The target is a eukaryotic subunit of the SCF E3 ubiquitin ligase complex.

Target sequence: MSVTLLSSDLEQFKVDKDVAERSVLIKNMLEDIGDSDAPIPLPNVSSKVLTKVIEWCTHHRDDPVTQDDQERRNTDIDEWDQKYMEVDQETLFDVILAANYLDIKPLLDVGCKTVANMIKGKSAEEIRRTFNITNDFTPDEEAQIKKENEWAEDR

Starting minibinder sequence: SKERERRIRRRTIADWRELIEHFAIYKELLKKSSPNDKDAIKVMQQFSTLQEIVRTRIAELEEEDANQ

The two are predicted to dock like this:
Amino acid sequence: MSVTLLSSDLEQFKVDKDVAERSVLIKNMLEDIGDSDAPIPLPNVSSKVLTKVIEWCTHHRDDPVTQDDQERRNTDIDEWDQKYMEVDQETLFDVILAANYLDIKPLLDVGCKTVANMIKGKSAEEIRRTFNITNDFTPDEEAQIKKENEWAEDR
Amino acid sequence: SKERERRIRRRTIADWRELIEHFAIYKELLKKSSPNDKDAIKVMQQFSTLQEIVRTRIAELEEEDANQ
């Protein structure tokens, strides 16, 4: 059984129901609509981002929903998720926003951890390069960033 | 068990609060060094949006903790 999703740029996506219902938002909409064949509008999610979200939900379609299993999987980012998150910065932030909007907590968690790892243990220069920022930090500012990064590394 | 769930939930909250503080520090430094740089403004906005998202999830987890 499948559902049709309509992106913000009006592209239609035919998605298996179990994959789509990894989103709590979509699951709730489907419960309200019942047997309707009408497309479900997602006005805050572009087709580019929705493609990435559907890819994640498809790979994780058989994940258990119990907290114990999710807790084990959430201690580290697994290899597939790490590769999945090897995208440009703009796409990464858009996926995080979409995961929040669609209420896909495991995807939101992986996205936030990915951003944390991008900045963890990095110098001010490395952070500027990561986020394509060209202005220089002063030595005092760099020392403060390094201090905070050292605290995160101890975790 | 419910006790294990509470411990992991509280650890998650603590980790996310540290992430919010980390973003705040980087935003402050970007404001001082690059207040009118278009790319820096965009990154600061992205960090602010992530902070709001994480704060909302923290609040939801804290409500669950209070109801247990």

All structures and binding effects described here are computed predictions, not experimental measurements.

Does W16K affect how the binder binds the target? It seems to: predicted binding weakens greatly. In the binder's first helix, W16 rests against target D109. Lysine might seem a natural partner for that acid, yet the design has no reliable bound arrangement. The starting sequence remains the reference until a design improves on it.

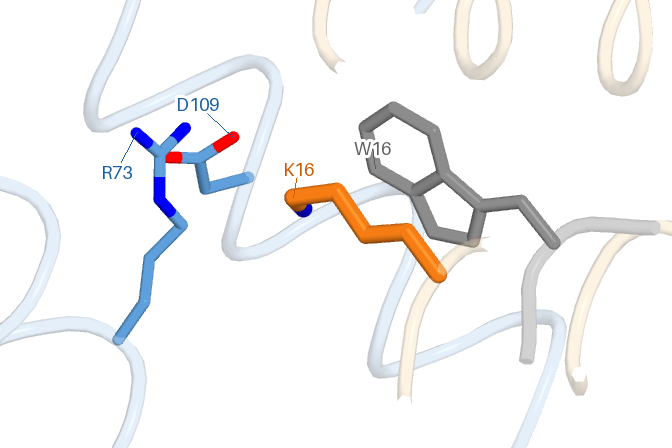
W16K near target R73 and D109, with the old side chain gray, the new one orange and target residues blue. These views use one predicted model apiece and draw its polar contacts as dashes; the text goes by what most predictions agree on, which may be fewer bonds.

Is W16R affinity-enhancing, affinity-reducing or affinity-neutral? Strongly affinity-reducing, the model predicts. Again the binder cannot be placed with confidence. Both basic replacements fare badly, which suggests that a positive charge cannot stand in for tryptophan's broad ring against target D109.

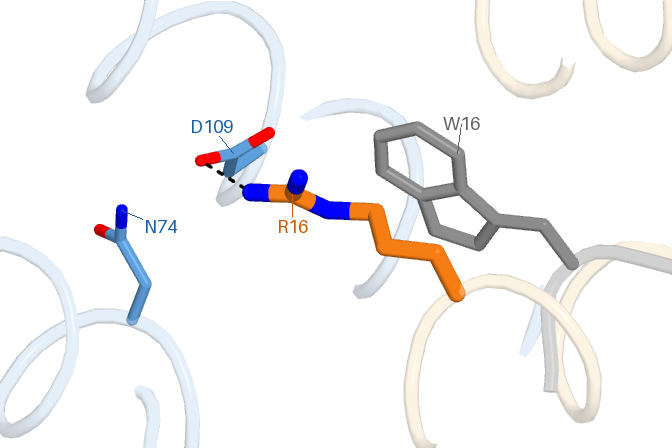
W16R with target N74 and D109.

Could D39Q cost the binder some of its grip? No, the predicted grip tightens. In the second helix, D39 only grazes target N132, whereas the longer, neutral glutamine hydrogen-bonds to the target's F131 backbone and lies against I133. The binder shifts, bringing its L29 against target A124 and breaking the bond from its Q46 to target Q89. This design becomes the reference.

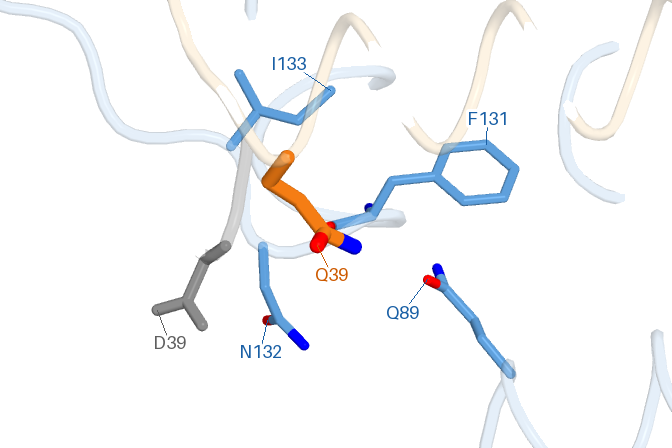
D39Q with target Q89, F131, N132 and I133.

Weaker or stronger: the binder with L19Y? Much stronger, by prediction. Leucine in the first helix touches target A116, while tyrosine lies against target C112 and K113 and hydrogen-bonds to D109. Binder W16 also gains a bond to that aspartate. A ring tipped with a hydrogen-bond donor appears to suit this patch, and L19Y joins D39Q in the reference.

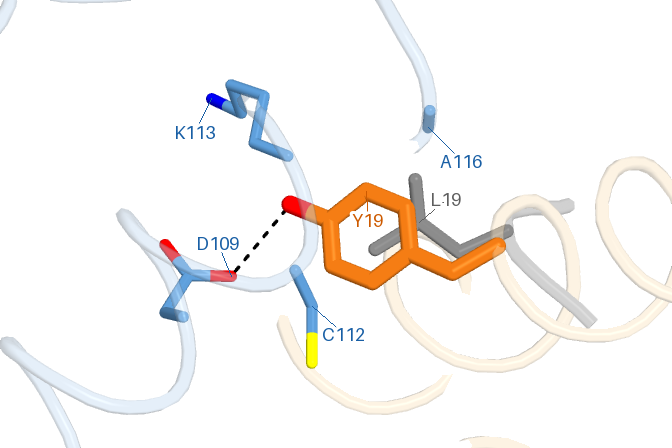
L19Y with target D109, C112, K113 and A116.

Does D37R make a difference? It seems to: modelled binding weakens sharply. In the binder's loop, D37 contacts target I133 and hydrogen-bonds to both the backbone and side chain of T134. Arginine instead meets target F137 and forms a salt bridge with D136, apparently a poor exchange for the short aspartate's bonds.

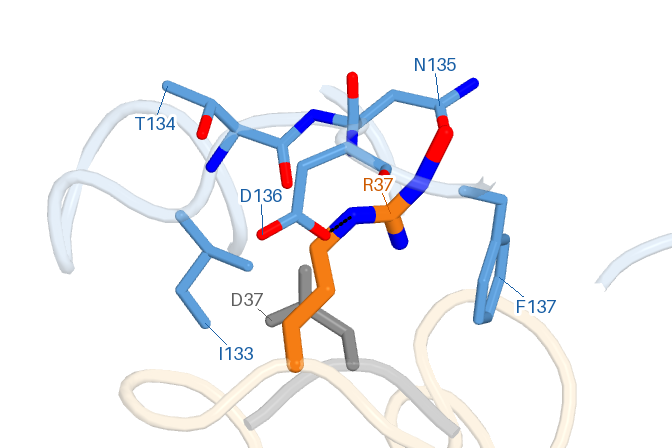
D37R with the target stretch from I133 to F137.

How would you categorize the effect of I8K on affinity? As a large predicted reduction. Early in the first helix, I8 nestles against target T66, Q67 and D68. Lysine contacts target E71 instead, and binder D37 loses its bond to the target's T134 backbone. Despite the nearby acids, compact nonpolar packing seems more useful here than charge.

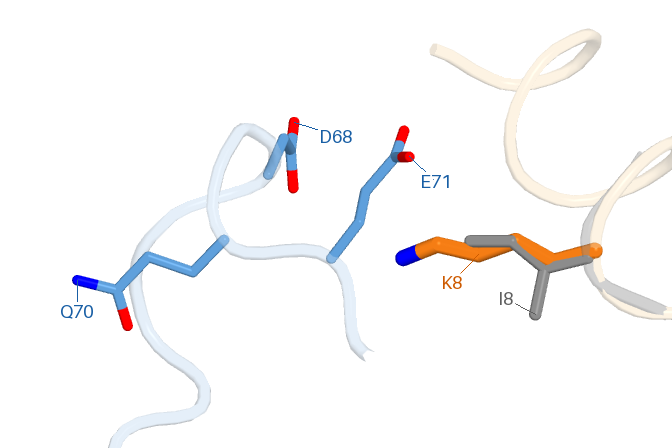
I8K with target D68, Q70 and E71, the old binder overlaid on the new pose.

Could L29S loosen the binder's hold? Yes, the computed hold loosens greatly. L29 in the first helix presses against target A124, which the small, polar serine scarcely reaches. Binder S33 picks up a contact with target F137, but that probably cannot make up for the lost hydrophobic packing.

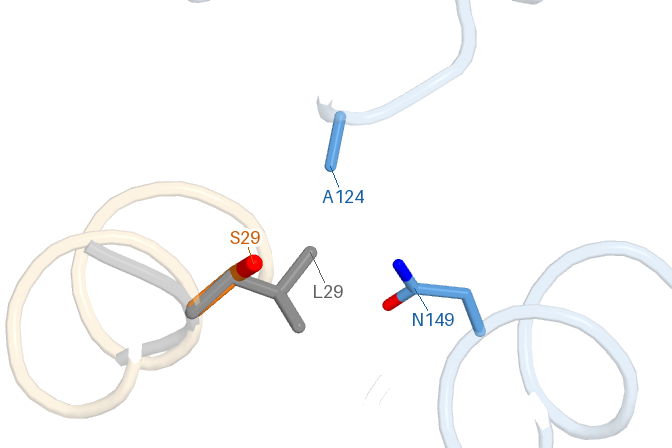
L29S with target A124 and N149, the old binder overlaid on the new pose.

Is binding weaker or stronger with Y19F? Much weaker, the model predicts. Phenylalanine keeps a ring against target K113 and touches A116, but gives up the C112 contact and the hydrogen bond to D109. Only a hydroxyl is removed, so that group likely accounts for much of tyrosine's advantage.

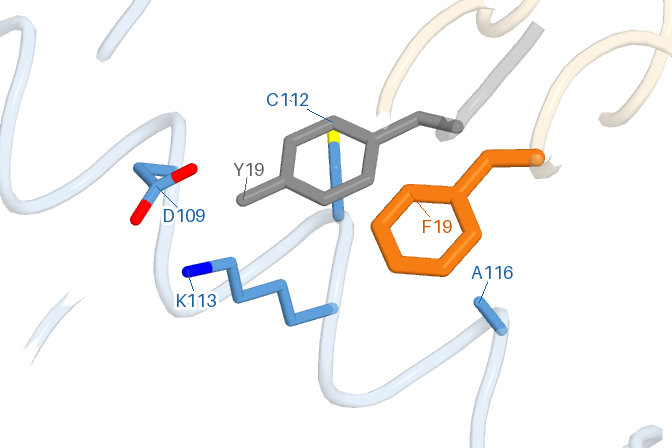
Y19F with target D109, C112, K113 and A116.

Does Q39M alter binding? Apparently so: predicted binding weakens. Methionine is about as long as glutamine but cannot donate a hydrogen bond to the target's F131 backbone, and it merely brushes F131 and N132. The original aspartate also lacks a donor, which points to the amide as the useful feature.

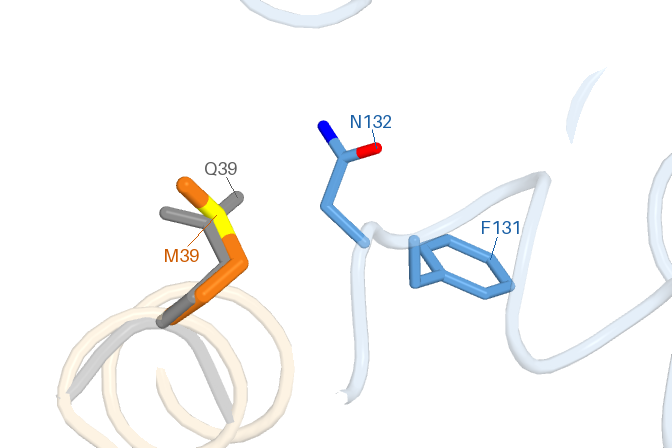
Q39M with target F131 and N132, the old binder overlaid on the new pose.

Does Q46V enhance affinity, reduce it or leave it alone? It greatly reduces computed affinity. Both side chains contact target F93 from the second helix, but with valine the binder shifts, and its W16 loses packing against target K105 and D109. A short side chain that branches next to the backbone may seat this helix poorly.

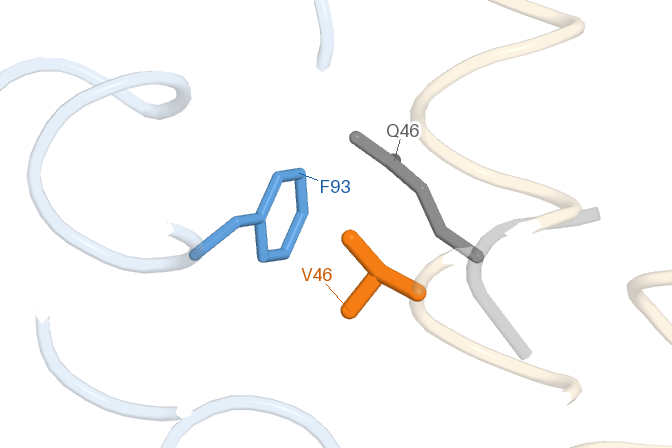
Q46V with target F93.

Might S34R cost the binder some grip? Yes, a great deal in the model. S34 in the binder's loop only skims the target, while arginine reaches target F137 and forms a salt bridge with D136. The binder moves, and its R4 and W16 lose contacts with target D68 and K105, respectively. As with D37R, reaching this acid seems to cost more than it returns.

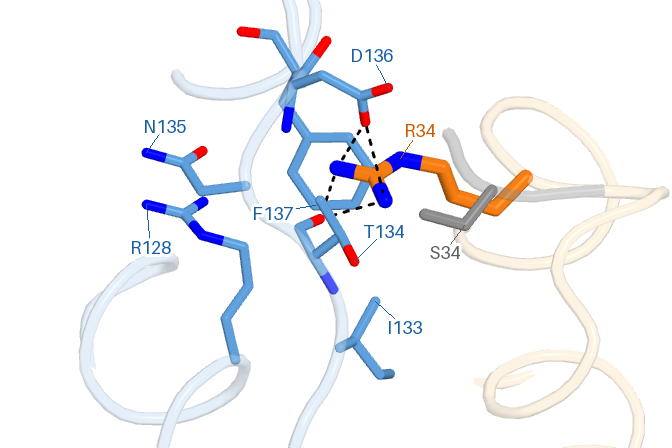
S34R with target R128 and I133 through F137, the old binder overlaid on the new pose.

Weaker or stronger: the design with Y19E? Weaker, by prediction. Glutamate touches target K113 and A116, but neither it nor binder W16 hydrogen-bonds to target D109. This again suggests that binder position 19 needs a donor, although the contacts do not settle why glutamate costs less than phenylalanine.

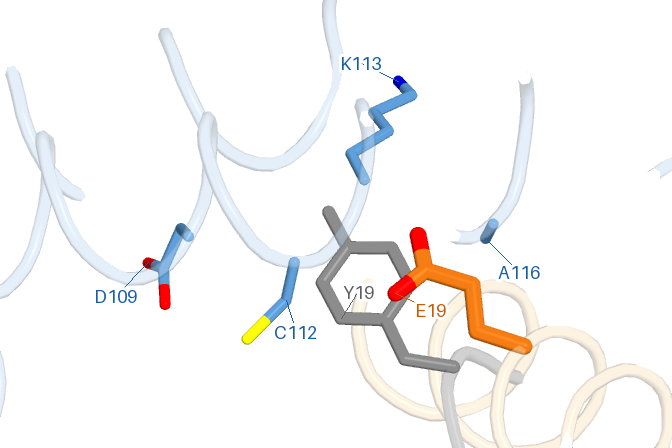
Y19E with target D109, C112, K113 and A116.

Does R4D affect binding? It doesn't appear to: predicted binding is about the same. Near the start of the first helix, a salt bridge with target D68 gives way to two negative charges close together. The contacts do not explain this tolerance, and the reference keeps R4.

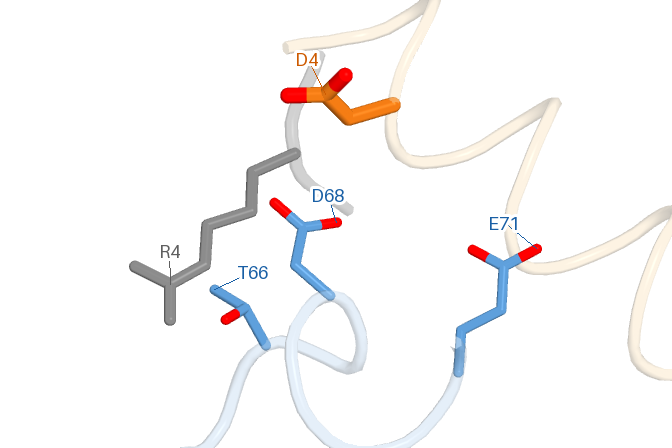
R4D with target T66, D68 and E71.

Which describes F23Y: affinity-enhancing, affinity-reducing or affinity-neutral? Affinity-reducing, in the model. F23 in the first helix sits against target C112, V115 and A116. Tyrosine keeps the last two contacts and hydrogen-bonds to the C112 backbone. Burying a hydroxyl in this nonpolar patch may cost more than the bond repays.

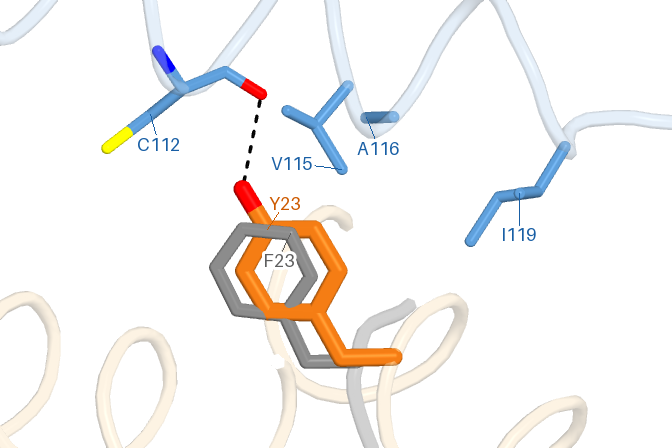
F23Y with target C112, V115, A116 and I119.

Could Y26G cost the binder some of its grip? No, the predicted grip tightens greatly. Y26 in the first helix contacts target I119 and I127 and hydrogen-bonds to the backbone of I119, G121 and K122. Glycine keeps almost none of this, but binder Y19 and H22 both gain contact with target A116. Removing the bulky ring may let the helix settle better, though the contacts alone do not explain so large a gain. Y26G enters the reference.

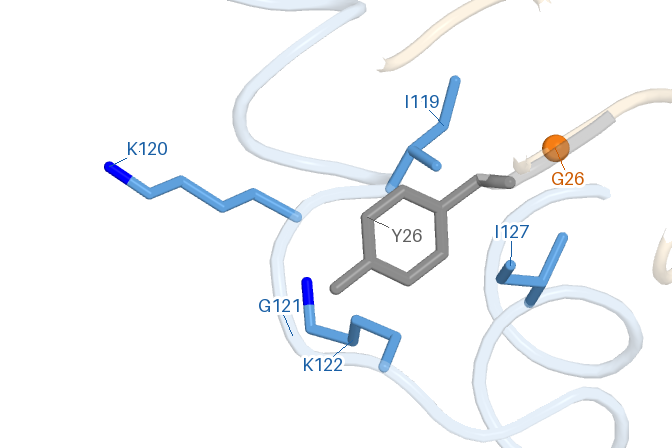
Y26G with target I119 through K122 and I127.

Is the binder weaker or stronger with Q46M? Neither, by prediction, so Q46 stays. In the current reference it again hydrogen-bonds to target Q89, and methionine loses that bond while still contacting target F93. Set beside the earlier valine design, this suggests that a long side chain, unbranched near the backbone, matters more than the bond.

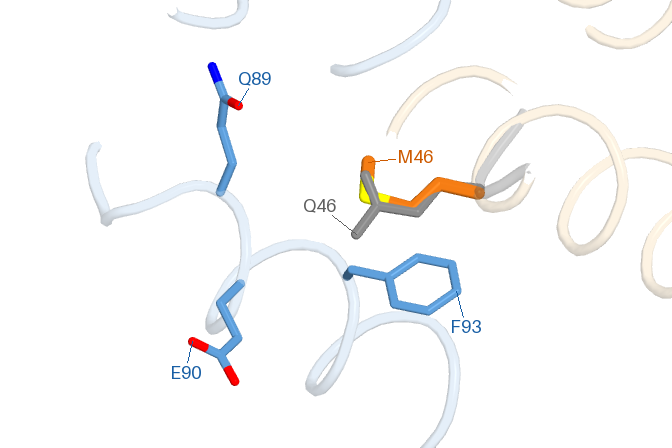
Q46M with target Q89, E90 and F93.

Does L30V change how well the binder binds? Seemingly not: computed binding holds about level. Valine, late in the first helix, keeps contact with target I133 but loses I127. New hydrogen bonds from the binder's loop to target T134 and D136 may compensate. The reference retains L30.

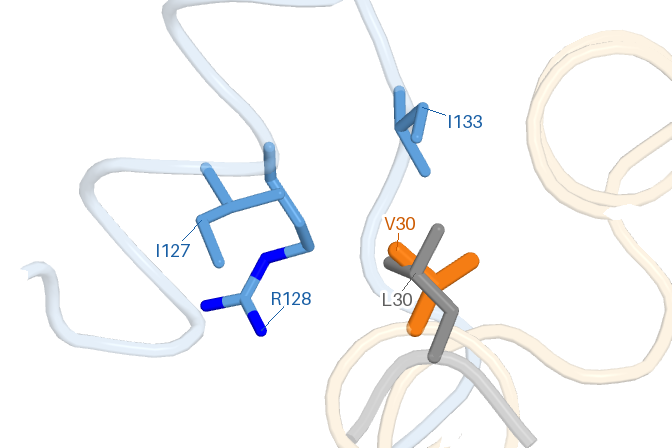
L30V with target I127, R128 and I133.

How should the effect of I53L be classed? As affinity-neutral, in the model. I53 in the second helix touches target N100 and L108, and leucine keeps only N100. Binder W16 gains contact with target L108, perhaps offsetting the loss. The replacement is not carried forward.

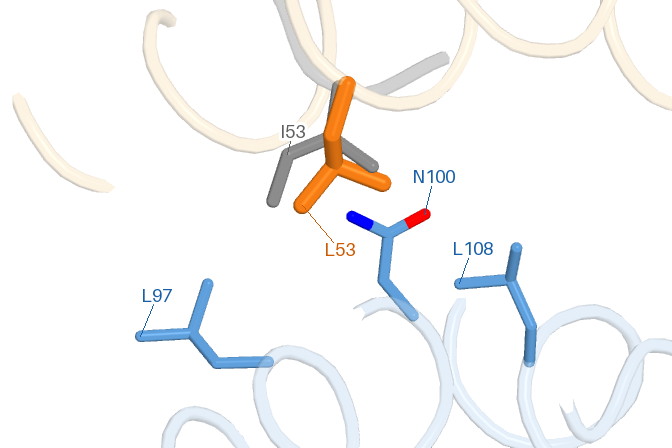
I53L with target L97, N100 and L108.

Could R11Y loosen the grip? No, the predicted grip stays much as before. R11 in the first helix hardly meets the target, whereas tyrosine lies against target R72 and R73. Binder T12 and D15 also gain polar contacts with target R72, while binder W16 loses target K105. The added contacts bring no clear benefit, so R11 stays.

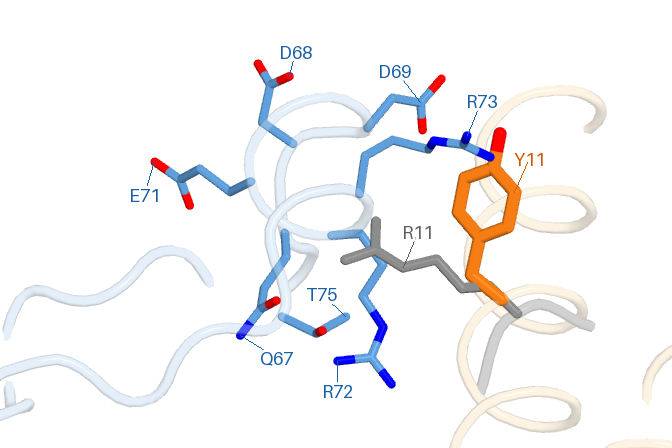
R11Y with target D68, D69, R72, R73 and T75.

The best design overall carries L19Y+Y26G+D39Q and is predicted to bind far better than the start, with a confidently modelled interface.

Final sequence: SKERERRIRRRTIADWREYIEHFAIGKELLKKSSPNDKQAIKVMQQFSTLQEIVRTRIAELEEEDANQ

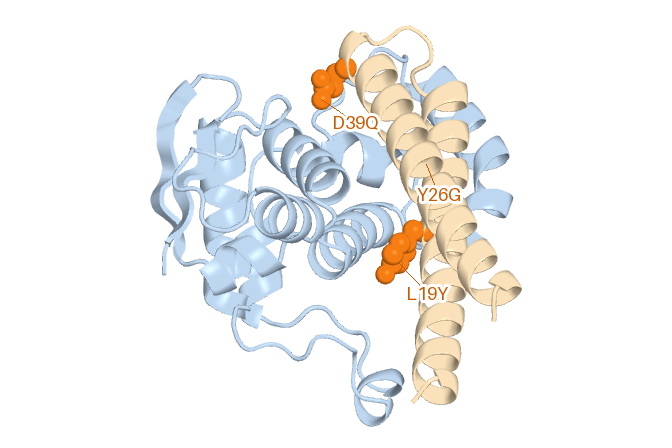
The final complex, with the target pale blue, the binder pale orange and the side chains that differ from the start as orange spheres.

Against this target, the predictions favor a first helix with tryptophan at 16 and tyrosine at 19, both donating hydrogen bonds to target D109, and phenylalanine at 23 against target C112, V115 and A116. They also favor nonpolar side chains at binder positions 8 and 29, and glycine over tyrosine at 26. In the second helix, they prefer glutamine at 39, bonded to the target's F131 backbone, and glutamine or methionine at 46 against target F93. Binder V43, F47 and L50 add hydrophobic packing but are untested, while positions 4, 11, 30 and 53 each tolerate the one replacement tried.

The predictions argue against basic side chains at binder positions 8 and 16, and against arginine at 34 or 37, even though it pairs with target D136. They also disfavor removing the hydroxyl at 19, adding one at 23, or placing serine at 29, methionine at 39 or valine at 46.